Student: The target is a YciI family protein from Gulosibacter sediminis: MPQYIIYFNQQWVSEHSLEWFAERGPLAAAVVEEMRKAGVLIFAAGVDDRVDAAVTAEPTGAGAKITNGLFAESEQHLGGLTLIEVADDAAAADWGGRLAEACGWPQQIRRVD

The starting binder is an antibody Fv: VH: EVQLVESGGGLVQPGGSLRLSCATSGYTDGSYAMHWMRQAPGKGLEWVAGILSSGNRTSYADSVKGRFTISVDKSKNTLYLQMNSLRAEDTAVYYCARISAITSSSGLILYAVWGQGTLVTVSS VL: DIQMTQSPSSLSASVGDRVTITCRASQDISNYLNWYQQKPGKAPKLLIYYASNLASGVPSRFSGSGSGTDYTLTISSLQPEDFATYYCQQSYFHPLTFGAGTKVEIK

In silico complex, binder last:
């Protein structure tokens, strides 16, 4: 069966109150648990939002250049991801839609080759 | 049961600094937000600052941005408000509050706990 | 910032009366509306959350309704212990904002 990544960038997370965000955690966890019970979940995690703890590796042709922080040319960075295995695009879109509603921000669904 | 107790209020001159503490007792697991709210004498309620239980999100009212800092010490279960460059209009009773959401079969249940408040007076 | 317009600013009523307090948000807050009760010298107490849900331990004579920008707190039969100031508060966006309050006095 094909695999799909469902992800969001931190910049897609809408601005809301802290109480609103505290509510989203349990709602999102419930959808991920439904994925697990249905046997479609491969992996799900939030990404560490400490941007100064990240490193960037760039090619030079003679070895990688490692610098502290996020890639400077990007305005966005990954906030979280969910990897699933389902029969087709329609099934992936259904799961991605349910996760987007629970989180309260957009999720991108893409097939993994 | 969760209880919140504020301390650190008092009289301070304009331009001065003060640190408020909010000690939490009882069980505090889960996803929640902590806030400082204030109420000037004879006036309504005003939100001052908040922090998510993860510690990774904070927010401030415009009237206090750059002057106040909210923080949490998880090892002591204590919320802090560092108040710098105090002004007369900061005079109020300061409350800490914890807002928790939990899931149930019928949806989300919200639980709110407020402390008793601590008075801050900014006066020459 | 979301402005919360609360009405009336005060009211007088008798024990047993039905009391209605209204709250209007300057924009849609998607039912993220709390009602608090505050008695003199005390911290506020949550009565209603998410517009219509009764908080734990709150008597069933309290109810909340509304959606979008318009919300209502109703006390179906006013009791002596219900004299207090009532605040609406939106919890959808920061800054969190409160209405100016409604003081309920018993005749």
């Amino acid at each position: 069966m094909p695999q799909y990544i469902i992800y969001f960038n931190q910049q897609w997370v809408s601005e809301h109150s802290l109480e609103w965000f505290a509510e989203r955690g349990p709602l999102a966890a419930a959808v991920v648990e439904e994925m697990r019970k249905a046997g479609v979940l491969i992996f799900a995690a939030g990404v560490d939002d400490r941007v100064d703890a990240a490193v960037t590796a760039e090619p030079t042709g003679a070895g990688a250049k490692i610098t502290n922080g996020l890639f400077a040319e990007s305005e966005q960075h990954l906030g979280g991801l969910t990897l699933i295995e389902v029969a087709d695009d329609a099934a992936a879109a259904d799961w991605g839609g349910r996760l987007a509603e629970a989180c309260g921000w957009p999720q991108q669904i893409r097939r993994v080759d | 049961e969760v209880q919140l107790v504020e301390s650190g209020g008092g009289l301070v001159q304009p331009g001065g600094s003060l640190r408020l503490s909010c000690a939490t007792s009882g069980y505090t697991d889960g996803s929640y937000a902590m806030h400082w709210m204030r109420q000037a004498p004879g006036k309504g309620l005003e939100w001052v600052a908040g922090i998510l239980s993860s510690g990774n999100r904070t927010s401030y009212a415009d009237s206090v941005k750059g002057r106040f800092t909210i923080s949490v010490d998880k090892s002591k279960n204590t919320l802090y408000l560092q108040m710098n460059s105090l002004r007369a209009e900061d005079t109020a009773v300061y409350y800490c509050a914890r807002i928790s959401a939990i899931t149930s079969s019928s949806g989300l249940i919200l639980y709110a706990v407020w402390g008793q408040g601590t008075l801050v007076t900014v006066s020459s | 910032d979301i402005q919360m317009t609360q009405s009336p600013s005060s009211l007088s009523a008798s024990v047993g009366d039905r009391v209605t307090i209204t709250c209007r948000a300057s924009q849609d807050i998607s039912n993220y509306l709390n009602w608090y009760q505050q008695k003199p010298g005390k911290a506020p107490k949550l009565l209603i959350y998410y517009a219509s849900n009764l908080a734990s331990g709150v008597p069933s004579r309290f109810s909340g309704s509304g959606s979008g920008t318009d919300y209502t707190l109703t006390i179906s039969s006013l009791q002596p212990e219900d004299f207090a100031t009532y605040y609406c508060q939106q919890s959808y966006f920061h800054p969190l904002t409160f209405g100016a309050g409604t003081k309920v006095e018993i005749k």

How does it sit?

Tutor: It covers a helix and the loop before it. VH Ala33, Leu52 and Arg57 surround target Leu18, VH His35 hydrogen-bonds to target Glu19, and VL Tyr32 and Tyr92 lie against target Trp20. VL CDR3 also follows the target loop at Glu15 to Ser17. Numbering is sequential along each chain. All structures and binding outcomes here are computational estimates, and none has been measured.

Student: What does the first trial, VH H35E, do?

Tutor: It ranks worse. His35 touches target Leu18 and hydrogen-bonds to Glu19, while the variant has no reliable pose. Losing that bond may matter in this setting, but there are no new contacts to check.

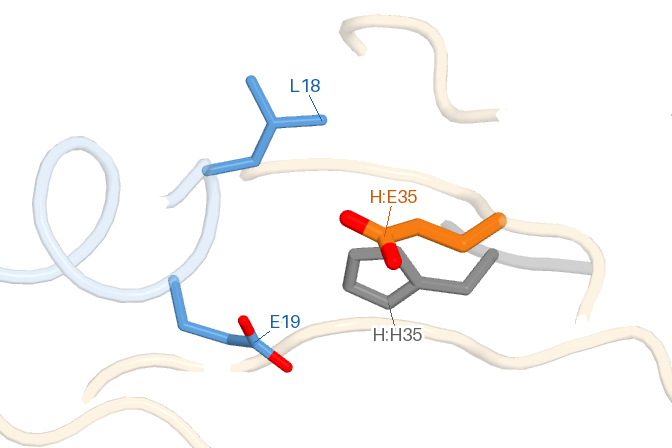
VH H35E overlaid on the earlier pose near target Leu18 and Glu19, with the old side chain gray, the new orange and target residues blue. Dashes in these pictures mark polar contacts in a single prediction; some don't hold up in repeat predictions, and the text doesn't count them.

Student: And VL L96I?

Tutor: The swap is computed to be unfavorable, and the pose becomes uncertain. Leu96 only grazes target Ser17 and Glu19, so its contacts don't explain why different branching matters.

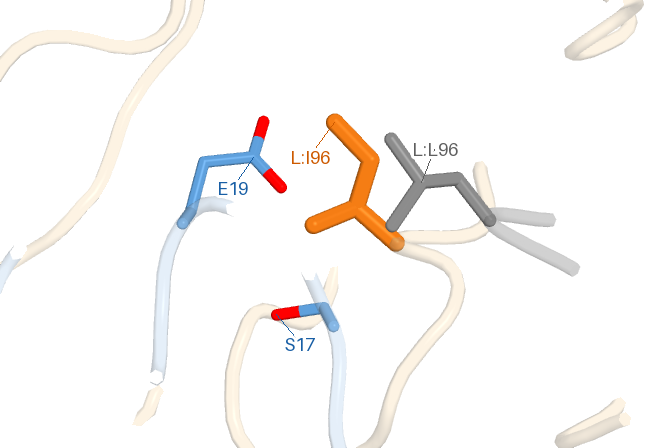
VL L96I overlaid on the earlier pose, with target Ser17 and Glu19.

Student: What about VL Y92R?

Tutor: Predicted affinity falls. Tyr92 rests against target His16 and Trp20, and its backbone hydrogen-bonds to His16 and Ser17. Arginine yields no dependable pose, perhaps because a flexible, charged chain replaces a flat ring poorly.

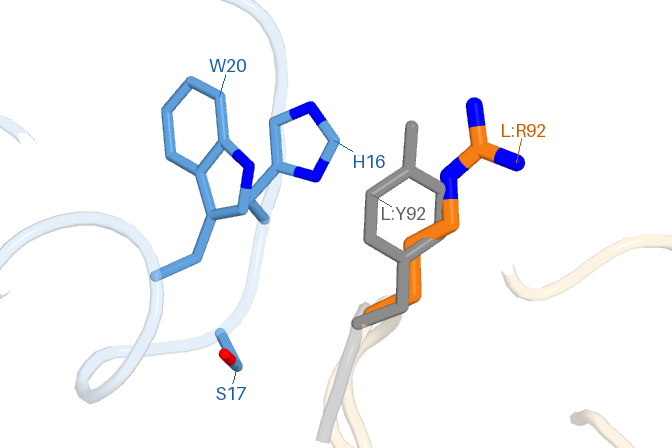
VL Y92R overlaid on the earlier pose, with target His16, Ser17 and Trp20.

Student: Next door, VL S91H?

Tutor: This ranks better and becomes the parent sequence, the one later swaps build on. Histidine keeps serine's backbone hydrogen bond to target Ser17 and also reaches Glu19. A longer side chain that can donate a hydrogen bond plausibly suits that acid.

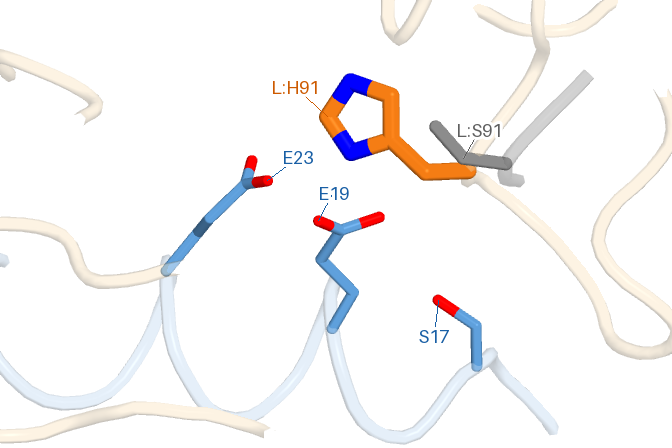
VL S91H with target Ser17, Glu19 and Glu23.

Student: How about VH L110Y?

Tutor: It is predicted to be harmless, with no gain, so the parent sequence stays. Leucine brushes target Glu23, whereas tyrosine touches and hydrogen-bonds to Glu19. VH His35 gains packing on Glu19 too, but VH Thr103 loses target Leu27, which may offset the additions.

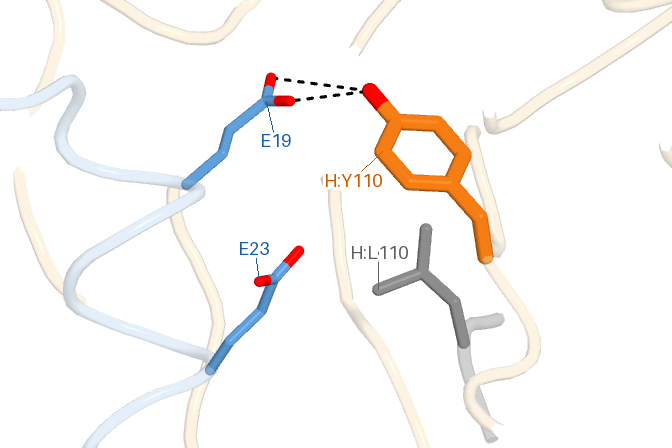
VH L110Y with target Glu19 and Glu23.

Student: What if VH I51L, VH A101I and VL H94N come together?

Tutor: Predicted affinity rises, and all three enter the parent sequence. Ile101 packs against target Ala22 and Glu23, where alanine hardly reached the helix. VH position 51 stays marginal to target Leu18, and Asn94 gives up histidine's packing on Ser17 and Leu18 and its bond to the Leu18 backbone. Contacts with target Leu27 and Glu15 also fade. The larger Ile101 may fill space usefully, but no swap is isolated.

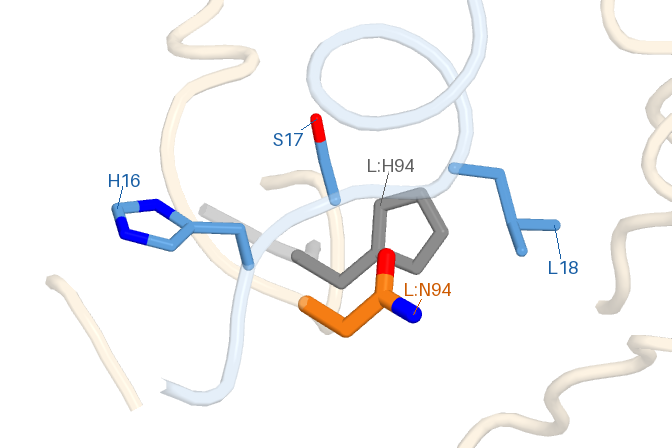
VL H94N with target His16, Ser17 and Leu18.

Student: Then VH S31P and L108P, with VL F93L and N94H?

Tutor: The set ranks lower. His94 regains its old contacts, Leu93 settles against target His16, and Pro108 still touches Glu23. Pro31 keeps its packing but lacks serine's hydrogen bond to the target Ala22 backbone. That loss, or prolines straining the loops, could be responsible.

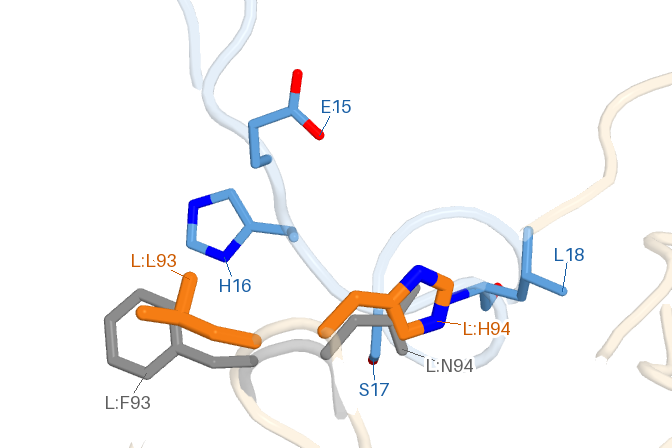
VL N94H and F93L with target Glu15, His16, Ser17 and Leu18.

Student: What happens with VH G50D, VH I99V and VL Y92S?

Tutor: They rank far worse, with no trustworthy pose. Aspartate puts a charge near greasy target Leu18, valine shortens a side chain touching Glu19, and serine removes the ring against His16 and Trp20. Any of these might contribute.

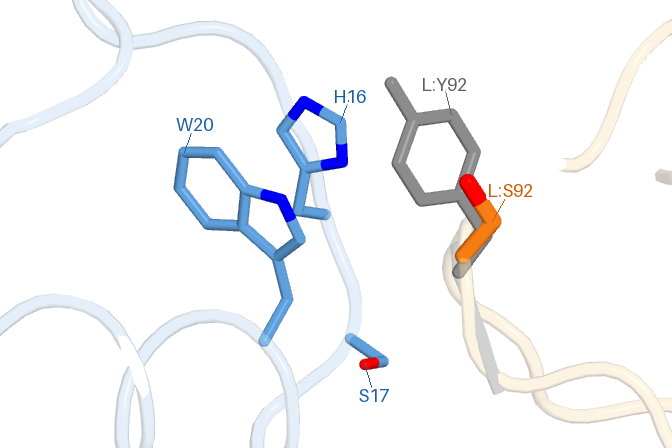
VL Y92S overlaid on the earlier pose, with target His16, Ser17 and Trp20.

Student: And VH L52D alone?

Tutor: Predicted affinity falls sharply, and no convincing pose emerges. Leu52 nestles against target Leu18, Phe21 and Ala22. That nonpolar patch probably cannot repay the cost of stripping water from aspartate.

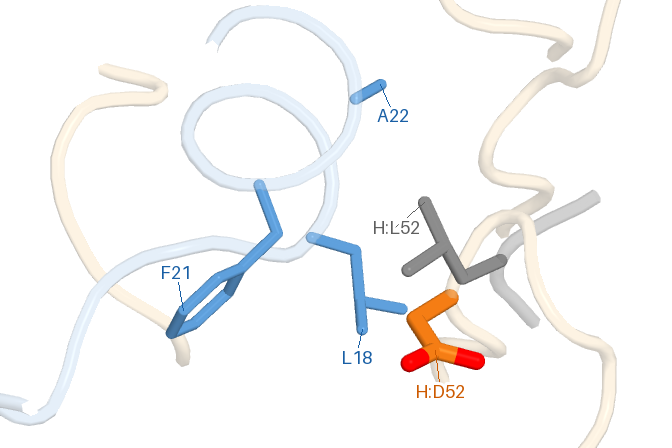
VH L52D overlaid on the earlier pose, with target Leu18, Phe21 and Ala22.

Student: How do VH S31T, VL Y50D and VL Y92I fare?

Tutor: Together they are computed to be unfavorable. Thr31 loses the bond to target Ala22, Asp50 loses tyrosine's bond to Glu23, and Ile92 keeps only the backbone link to Ser17. VL His91 also drops a hydrogen bond it makes to Glu19 in the parent sequence. New contacts nearby apparently don't compensate.

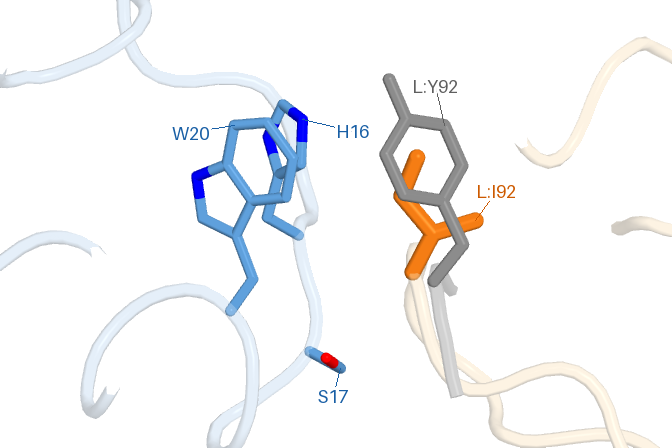
VL Y92I with target His16, Ser17 and Trp20.

Student: What about VL F93Y?

Tutor: The ranking is essentially unchanged, and it isn't kept. Phenylalanine skims target Glu15 to Ser17, while tyrosine leans on His16, a contact that seems to add little.

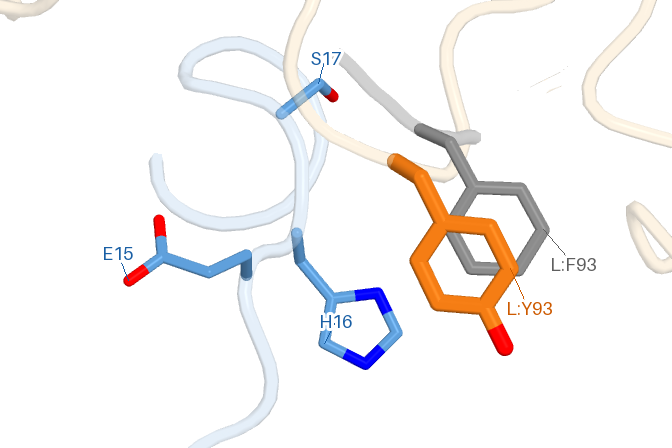
VL F93Y with target Glu15, His16 and Ser17.

Student: And VL Y50R?

Tutor: Predicted affinity holds about level, so tyrosine stays. Its hydrogen bond to target Glu23 becomes a salt bridge, which suggests that either partner serves this acid similarly.

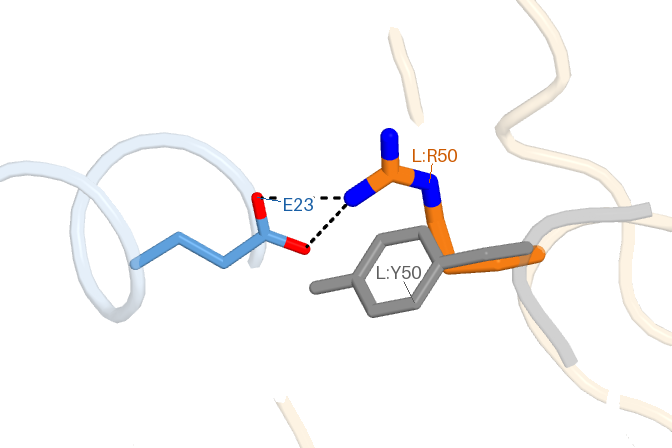
VL Y50R with target Glu23.

Student: Suppose VH I99H joins VL Y50N and Y92N?

Tutor: That is predicted to be very harmful. His99 adds a hydrogen bond to target Glu19, but VL His91 loses its own, and Asn50 has no lasting contact. Asn92 keeps the backbone bonds and adds a bond to His16, yet no longer packs on His16 or Trp20. The new polar contacts seem unable to replace what is lost.

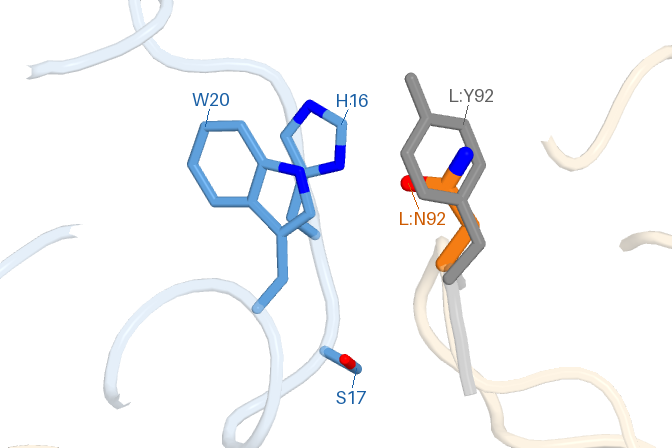
VL Y92N with target His16, Ser17 and Trp20.

Student: What about four in VH: H35E, N56R, T58K and L108R?

Tutor: This ranks far higher and becomes the parent sequence. Arg108 turns leucine's packing on target Glu23 into a salt bridge, though it lies near target Arg24. VH Thr103 gains a bond to Glu23 and contact with Leu27, while VL Tyr50 loses its Glu23 bond. Arg56 just reaches target Asp49, and Lys58 makes no stable contact.

Glu35 trades histidine's hydrogen bond for packing against target Glu19, like charge beside like. H35E ranks worse alone in the starting design, so the other swaps may be carrying it, or its setting now differs. The added positive charges plausibly suit this acidic site, but none can be credited individually.

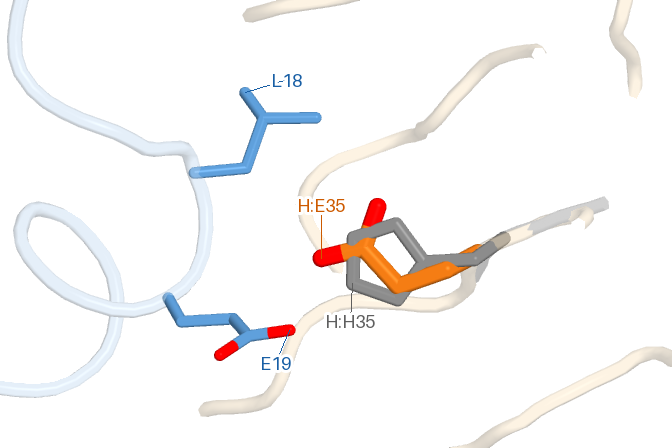
VH H35E with target Leu18 and Glu19.

Student: What does VL Y32V do?

Tutor: It ranks much lower. Tyr32 lies against target Trp20 and Glu23 and hydrogen-bonds to the latter, while valine holds no contact. The pose shifts, and VH Glu35 and Thr103 lose contacts too, so the tyrosine probably helps orient the whole binder.

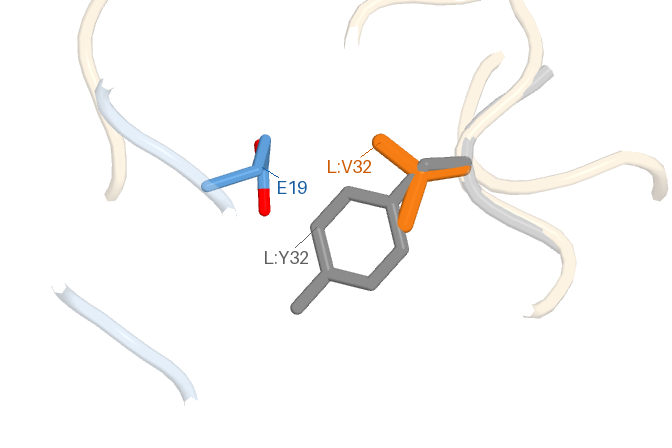
VL Y32V with target Glu19, the old binder overlaid on the new pose.

Student: And VL Y92G?

Tutor: The swap is predicted to be harmful. Glycine keeps the backbone link to target Ser17 but loses the His16 bond and the packing on His16 and Trp20. VL Phe93 and Asn94 pick up contacts with the loop, apparently too little to stand in for the ring.

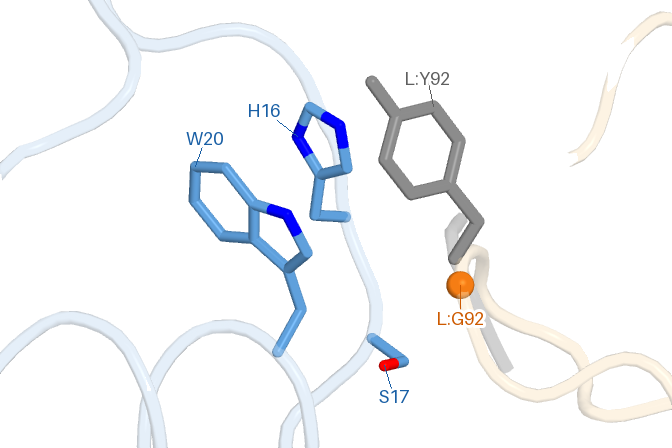
VL Y92G with target His16, Ser17 and Trp20.

Student: How about VH L51R?

Tutor: It ranks about the same and isn't adopted. Both residues make only glancing contact with target Leu18, so this side chain likely matters little to the interface.

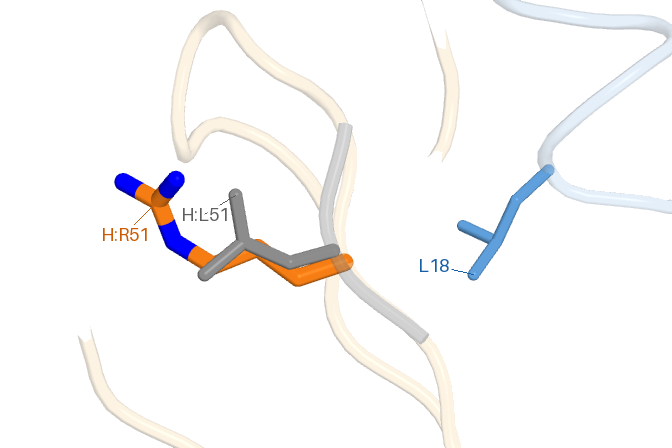
VH L51R with target Leu18.

Student: Which design comes out best overall?

Tutor: The one carrying VH H35E, I51L, N56R, T58K, A101I and L108R, with VL S91H and H94N. It ranks far better than the start, with a confidently predicted interface: VH: EVQLVESGGGLVQPGGSLRLSCATSGYTDGSYAMEWMRQAPGKGLEWVAGLLSSGRRKSYADSVKGRFTISVDKSKNTLYLQMNSLRAEDTAVYYCARISIITSSSGRILYAVWGQGTLVTVSS VL: DIQMTQSPSSLSASVGDRVTITCRASQDISNYLNWYQQKPGKAPKLLIYYASNLASGVPSRFSGSGSGTDYTLTISSLQPEDFATYYCQQHYFNPLTFGAGTKVEIK

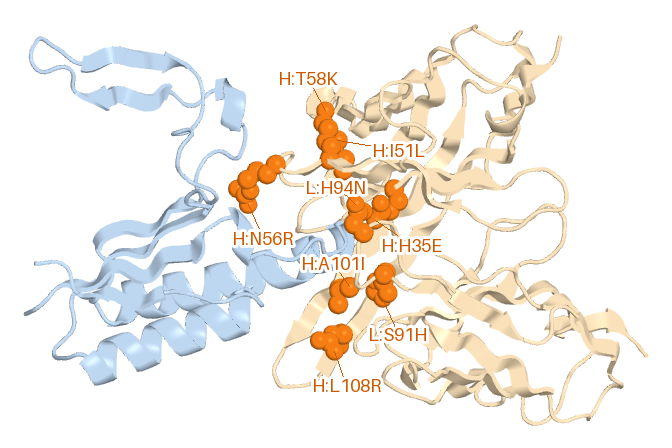
The final complex, target pale blue and binder pale orange, with side chains that differ from the start as orange spheres.

Student: So what does this target want from a binder?

Tutor: The predictions favor a nonpolar side chain at VH 52 against target Leu18, Phe21 and Ala22, and tyrosines at VL 32 and 92 around target Trp20. They favor histidine at VL 91, which bonds to target Ser17 and Glu19. Target Glu23 appears to suit hydrogen-bond donors or positive charge. Arg108, Ile101 and Ser31 in VH are reasonable choices, though supported only by combined swaps.

They disfavor aspartate at VH 52, isoleucine at VL 96, and giving up either tyrosine ring. Glutamate at VH 35 deserves caution, since it ranks well only alongside other changes, and extra contacts alone don't guarantee higher predicted affinity.